Scientist: The target is an HTH domain-containing protein from Marinilabiliaceae, possibly just one domain of it: MYNKDFFNFMSRIHFHKEFHETLEKLSEIIPEKGILDATENELAQQLNTSKDRVRYILNELTKTSTPLAVKKENRYVFDYDPKEIAKAAHARAAMSNMGLSPDDFE

The starting design is a 72-residue minibinder: SDREERVIDFLLPGAWLAHKDGDSRTFRFFMRLLDRRVRRLRRRGLASESIERMAAVAAELQRAHDEAERAR

Computed backbone of the complex, before any changes:
């Protein structure tokens, strides 16, 4: 399920400020179901930016540690599982409390 | 480093979810861990632009959480 507030929060973390206006516009056009069924050309027009910038943004959204997008069958899917995100955060926090190295995530 | 960025990258979404759930105990726990790591990096001169951006977002989240607690 798509969560616009989470998308906007996380995109501000992962992108340089020059992308933030474009990412905010993108957050408004992602459907409630989280399946983005537009071509890169269509997105470039809707976002008032270049096709190359669209491709860059979409690729970067798939590369975060908590991926904001997943590419499935030539579509980008913005389906976040808050329970899995919370579980990963708790596991990391628990390891820090037990004196485990942050390097264990490698 | 990329390693420290990944650690903070896991903590921030956890803190955000705890804030949205109204779970102040979990929120403060994650924020303390995050703050400790950022301070360590700053003392060592290793706080990259990415780390500082994450710290700024964390500070915004802390202010939002404090406001939400005050309104309850």
């Amino acid at each position: 399920m798509y969560n616009k507030d989470f998308f906007n929060f996380m995109s501000r973390i992962h992108f340089h400020k020059e992308f933030h206006e474009t990412l905010e516009k993108l957050s408004e056009i992602i459907p409630e179901k989280g399946i983005l069924d537009a071509t890169e050309n269509e997105l470039a027009q809707q976002l008032n930016t270049s096709k190359d910038r669209v491709r860059y943004i979409l690729n970067e959204l798939t590369k975060t540690s908590t991926p904001l997008a997943v590419k499935k069958e030539n579509r980008y899917v913005f389906d976040y599982d808050p329970k899995e995100i919370a579980k990963a955060a708790h596991a990391r926090a628990a390891m820090s409390n037990m004196g485990l190295s942050p390097d264990d995530f490698e | 480093s990329d390693r420290e960025e990944r650690v903070i990258d896991f903590l921030l979404p956890g803190a955000w979810l705890a804030h949205k759930d109204g779970d102040s105990r979990t929120f403060r726990f994650f924020m303390r861990l995050l703050d400790r790591r950022v301070r360590r990096l700053r003392r060592r001169g290793l706080a990259s632009e990415s780390i500082e951006r994450m710290a700024a977002v964390a500070a915004e989240l802390q202010r939002a959480h404090d406001e939400a607690e005050r309104a309850r």

Where does it sit?

Colleague: Its three helices lie against a mostly helical surface, including the target's Phe6, Phe9, Met10 and Ile13 and the stretch from Pro82 to Asn97. All structures and binding outcomes here are computed by a structure prediction model, not measured.

Scientist: The first trial is F10D, in helix 1. What happens?

Colleague: It is predicted to stabilize the complex greatly and becomes the incumbent, the design that subsequent mutations build on. The binder's Phe10 rested on the target's Ala88, whereas Asp10 meets Ala89 and forms a salt bridge with Arg92. That charge pairing plausibly drives the gain, although the pose also shifts and rearranges neighboring contacts.

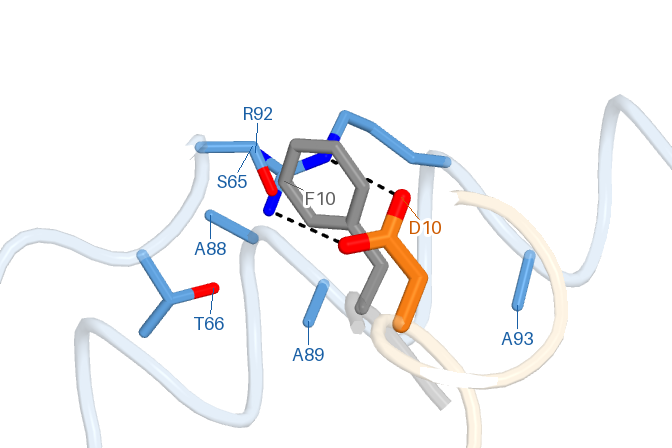
F10D near the target's Ala88, Ala89 and Arg92, with the old side chain gray, the new one orange and target residues blue. Throughout, dashed lines are the polar contacts of just the one model drawn; only those that persist from model to model count as bonds in the text.

Scientist: What about P13Y+F30Q, in helices 1 and 2?

Colleague: The pair scores far below the incumbent. The binder's Pro13 nestles among the target's Phe6, Met10, Ala86 and Ala89, and its Phe30 touches the target's His90. The variant has no reliable placement. Tyrosine may be too bulky for that hollow, but either mutation could be responsible.

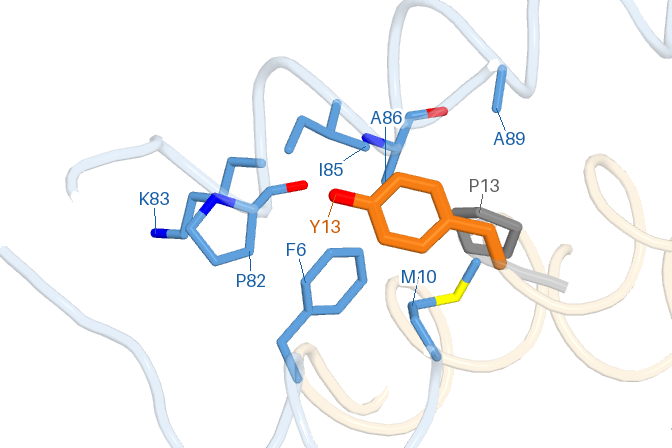
P13Y laid onto the earlier design's pose, near the target's Phe6, Met10, Ala86 and Ala89.

Scientist: And F30T+V57W, in helices 2 and 3?

Colleague: The modelled interface deteriorates sharply. Thr30 lets go of the target's His90. The binder's Val57 fitted against the target's Phe9, Arg12 and Ile13, while Trp57 retains only Ile13. The binder's Lys20 also loses its salt bridge to the target's Asp5. The large indole may push the surfaces apart, though its effect isn't isolated.

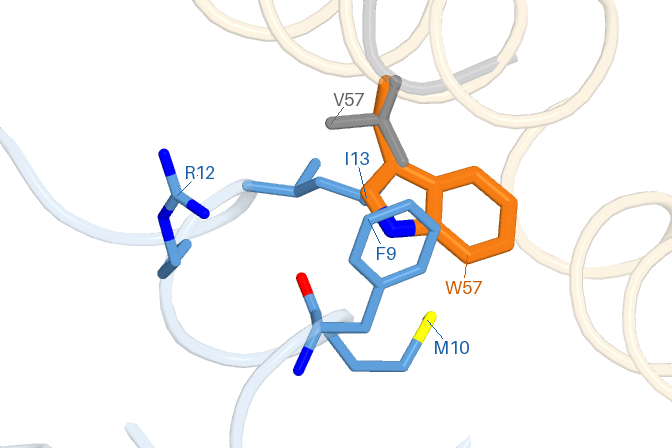
V57W beside the target's Phe9, Arg12 and Ile13.

Scientist: How does L33V fare, in helix 2?

Colleague: It scores about level, so the incumbent stays. The shorter side chain trades the target's Asn97 for Asp104, and the binder's Arg36 gains a salt bridge with the target's Asp103. Evidently new contacts need not bring a net benefit.

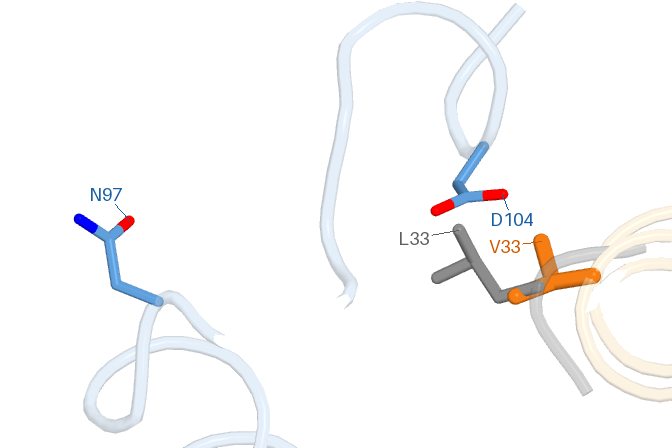
L33V with the target's Asn97 and Asp104.

Scientist: Next is P13N.

Colleague: The calculation strongly disfavors it. No dependable pose emerges, and this time a single mutation is responsible. Asparagine puts a polar amide where proline's ring met the target's Phe6, Met10, Ala86 and Ala89, which probably offer it little hydrogen bonding.

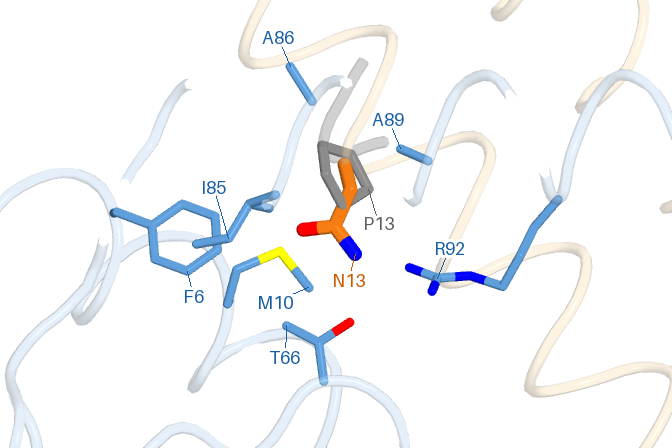
P13N among the target's Phe6, Met10, Ala86 and Ala89.

Scientist: What does L33Y do?

Colleague: The prediction is essentially unchanged, and leucine stays. Tyr33 keeps the contact with the target's Asn97 and reaches Leu100 too. With both smaller and larger side chains tolerated, this position seems to contribute little.

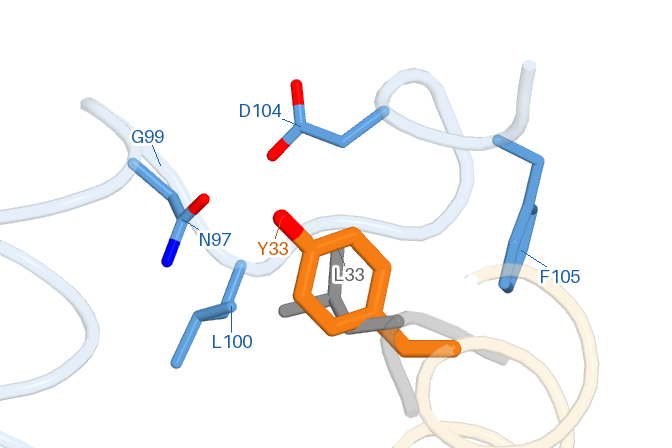
L33Y near the target's Asn97 and Leu100.

Scientist: Then P13I+W16Y, both in helix 1?

Colleague: Together they are predicted to destabilize the complex severely. Ile13 on the binder still touches the target's Phe6, Met10 and Ala89, but misses Ala86. The binder's Trp16 spanned the target's Asp5, Phe6, Phe9 and Pro82, whereas Tyr16 covers only Phe9. The salt bridge to Asp5 goes as well. Shape seems to matter even when the chemistry is similar, but the blame can't be divided.

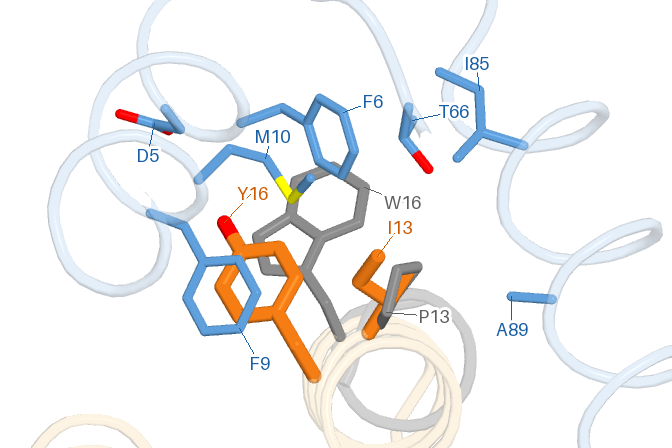
P13I+W16Y against the target's Asp5, Phe6, Phe9, Met10 and Ala89.

Scientist: What about R53H, in helix 3?

Colleague: That is computed to be unfavorable. The binder's Arg53 hydrogen bonds to the backbone of the target's Arg12, Ile13 and Phe15, and lies against Phe15 and His16. Histidine keeps only the bond to Arg12 and leans on Ile13. It presumably lacks the reach and the array of donors that let arginine grip the carbonyls at a helix end.

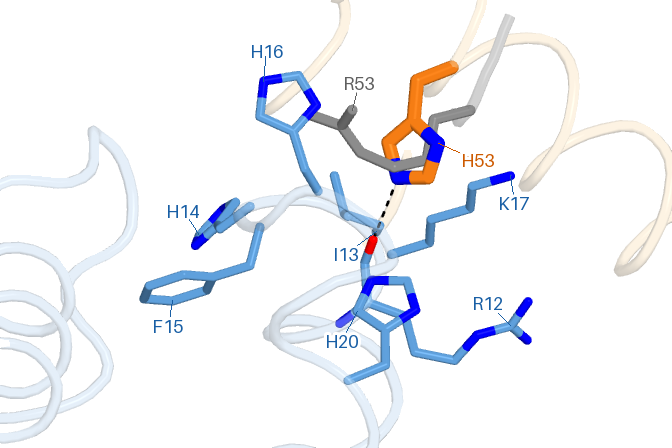
R53H by the target's Arg12, Ile13, Phe15 and His16.

Scientist: And V7I+E60N, in helices 1 and 3?

Colleague: This scores below the incumbent. The binder's Ile7 touches the target's Ser96 just as valine did, but Asn60 gives up the salt bridge from Glu60 to the target's Arg12. Losing that charge is the likelier cause, though neither mutation is tested alone.

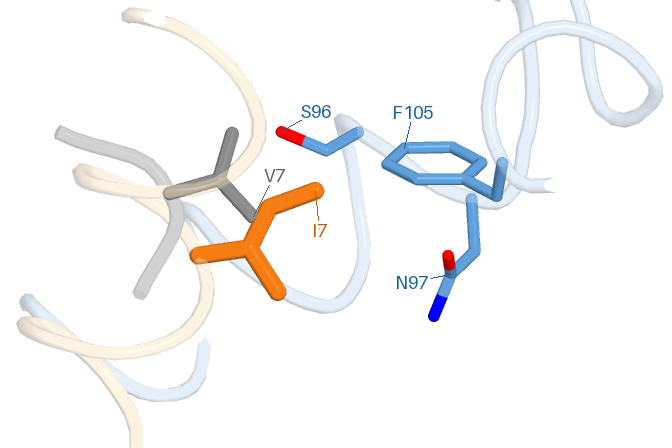
V7I next to the target's Ser96.

Scientist: How does R53L compare with the incumbent?

Colleague: It falls far below. Leucine touches the target's Ile13, but its side chain cannot hydrogen bond to the backbone there. A new bond from the binder's Glu49 to the target's His16 doesn't compensate. Histidine preserved some backbone bonding and cost less, which suggests those bonds are what this position supplies.

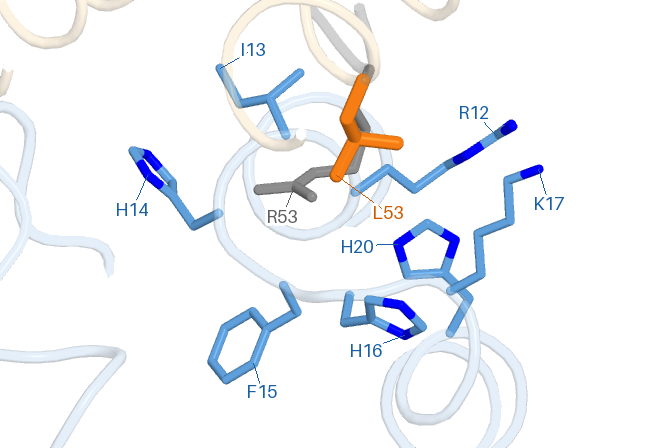
R53L alongside the target's Arg12, Ile13, Phe15 and His16.

Scientist: What comes of P13D?

Colleague: It is computed to be highly unfavorable. As with asparagine, the binder finds no convincing position. Burying a carboxylate by the target's Phe6 and Met10 would mean stripping away its water with little in return.

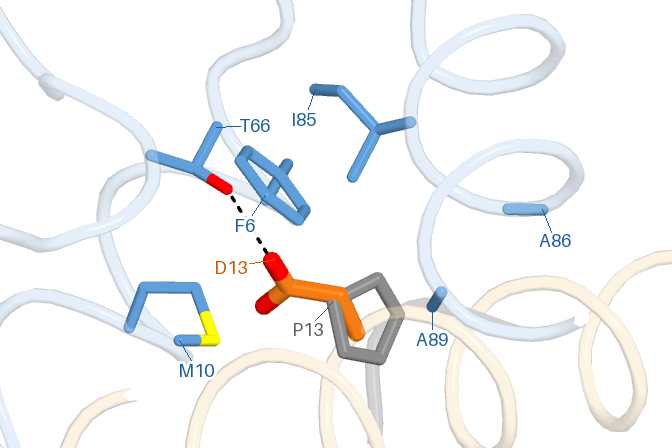
P13D amid the target's Phe6, Met10, Ala86 and Ala89.

Scientist: Now D9N+L17M, in helix 1.

Colleague: The calculation has no clear preference, so neither is carried forward. The binder's Asn9 hydrogen bonds to the target's His14 as aspartate did, suggesting that the bond needs no negative charge. Met17 keeps leucine's contact with the target's Lys83 and exchanges Ala86 for Pro82.

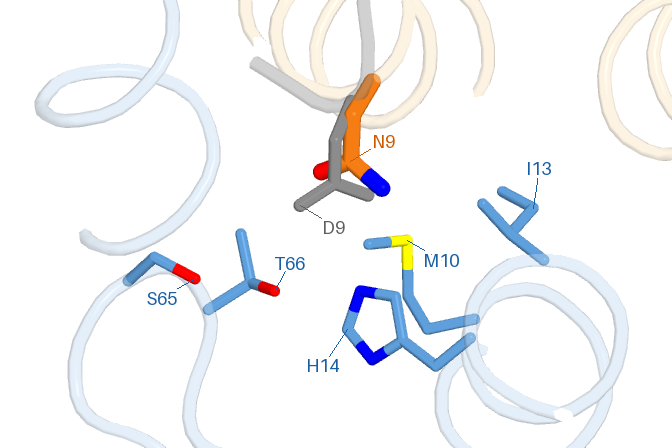
D9N close to the target's Ile13 and His14.

Scientist: And D9E by itself?

Colleague: The modelled interface improves, making this the incumbent. The binder's Glu9 retains the hydrogen bond to the target's His14 and now also rests against it. The charge is the same, so the extra methylene probably allows a snugger fit.

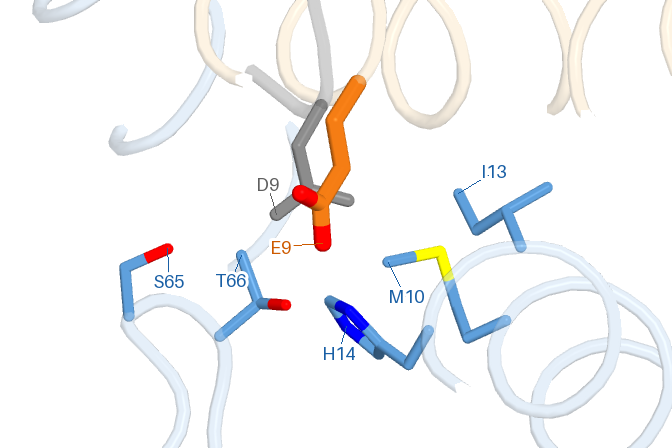
D9E with the target's Ile13 and His14.

Scientist: From there, E9Q+F30K?

Colleague: The pair is favored by the calculation, and both mutations are kept. The binder's Gln9 holds on to the target's His14 and adds contact with Ile13. Lys30 only grazes the target's His90, where phenylalanine sat against it. A neutral amide may suit the edge of that nonpolar patch, but either mutation could account for the gain.

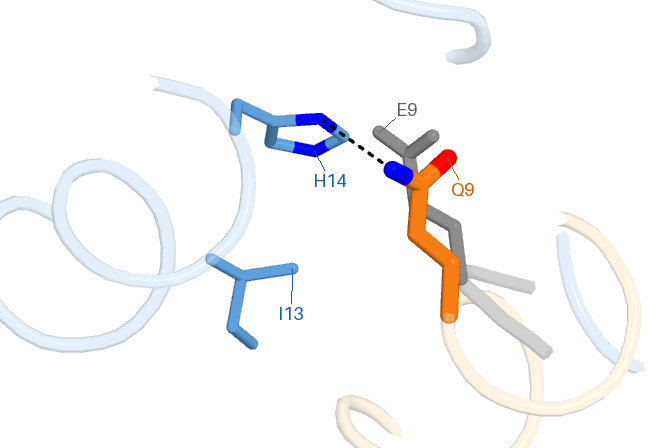
E9Q beside the target's Ile13 and His14.

Scientist: What about R36K, in helix 2?

Colleague: It scores much the same and isn't adopted. The binder's Arg36 only brushes the target's acidic tail, from Asp103 to Glu106. Lysine lies against Asp103 and Asp104 and hydrogen bonds to the Asp103 backbone. Both residues are positive, and the contacts don't explain why the closer approach earns nothing.

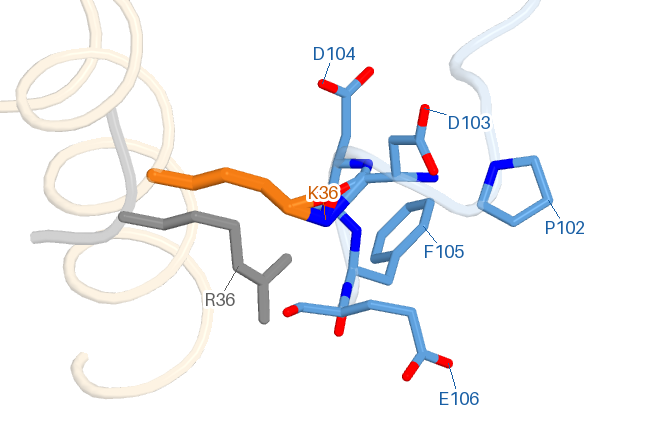
R36K near the target's Asp103, Asp104, Phe105 and Glu106.

Scientist: And P13Y+L41A, in helices 1 and 2?

Colleague: The modelled interface deteriorates badly. The binder's Tyr13 meets the target's Met10, Ile85 and Ala89 and hydrogen bonds to His14, but leaves Phe6 and Ala86. Meanwhile, the binder's Gln9 loses its bond to that histidine, and its Arg53 loses the bond to the target's Arg12 backbone. Binder position 41 has no lasting target contact either way, so tyrosine's bulk is the main suspect, though alanine could affect the binder's own fold.

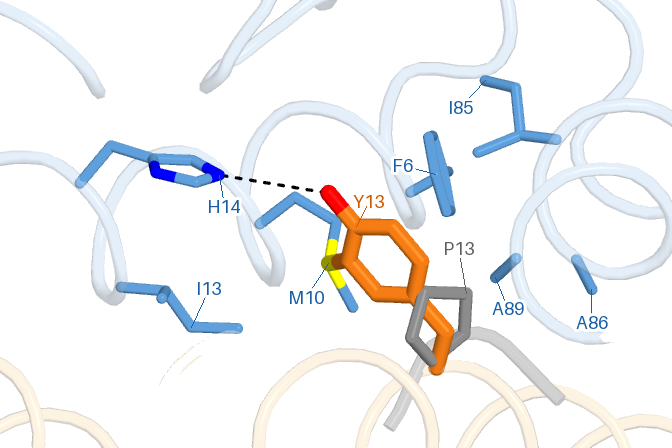
P13Y among the target's Phe6, Met10, His14, Ile85 and Ala89.

Scientist: Which design comes out best overall?

Colleague: The one carrying D9Q+F10D+F30K relative to the start. It scores far above the starting design, with a confidently predicted interface: SDREERVIQDLLPGAWLAHKDGDSRTFRFKMRLLDRRVRRLRRRGLASESIERMAAVAAELQRAHDEAERAR

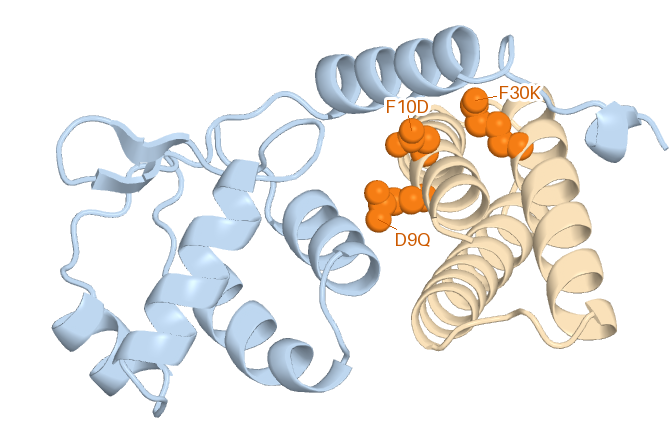
The final complex, with the target pale blue, the binder pale orange and side chains that differ from the start as orange spheres.

Scientist: So what does this target want from a binder?

Colleague: The predictions favor an interface carried by helices 1 and 3. On helix 1, they favor compact, nonpolar proline at position 13, in the hollow by the target's Phe6 and Met10, and aspartate at 10, facing the target's Arg92. Position 9 does best with a longer polar side chain, glutamate or glutamine, reaching the target's His14.

On helix 3, they favor arginine at 53 to bond with the target's backbone. Evidence from paired mutations also supports a broad tryptophan at 16, a small hydrophobic residue at 57 against the target's Phe9 and Ile13, and glutamate at 60 opposite its Arg12.

Helix 2 looks more forgiving: the substitutions at 33 and 36 change little, and 30 need not be aromatic. What the predictions disfavor is polar or bulky replacements for the binder's Pro13, side chains at 53 that give up backbone hydrogen bonds, and probably extra bulk at 57.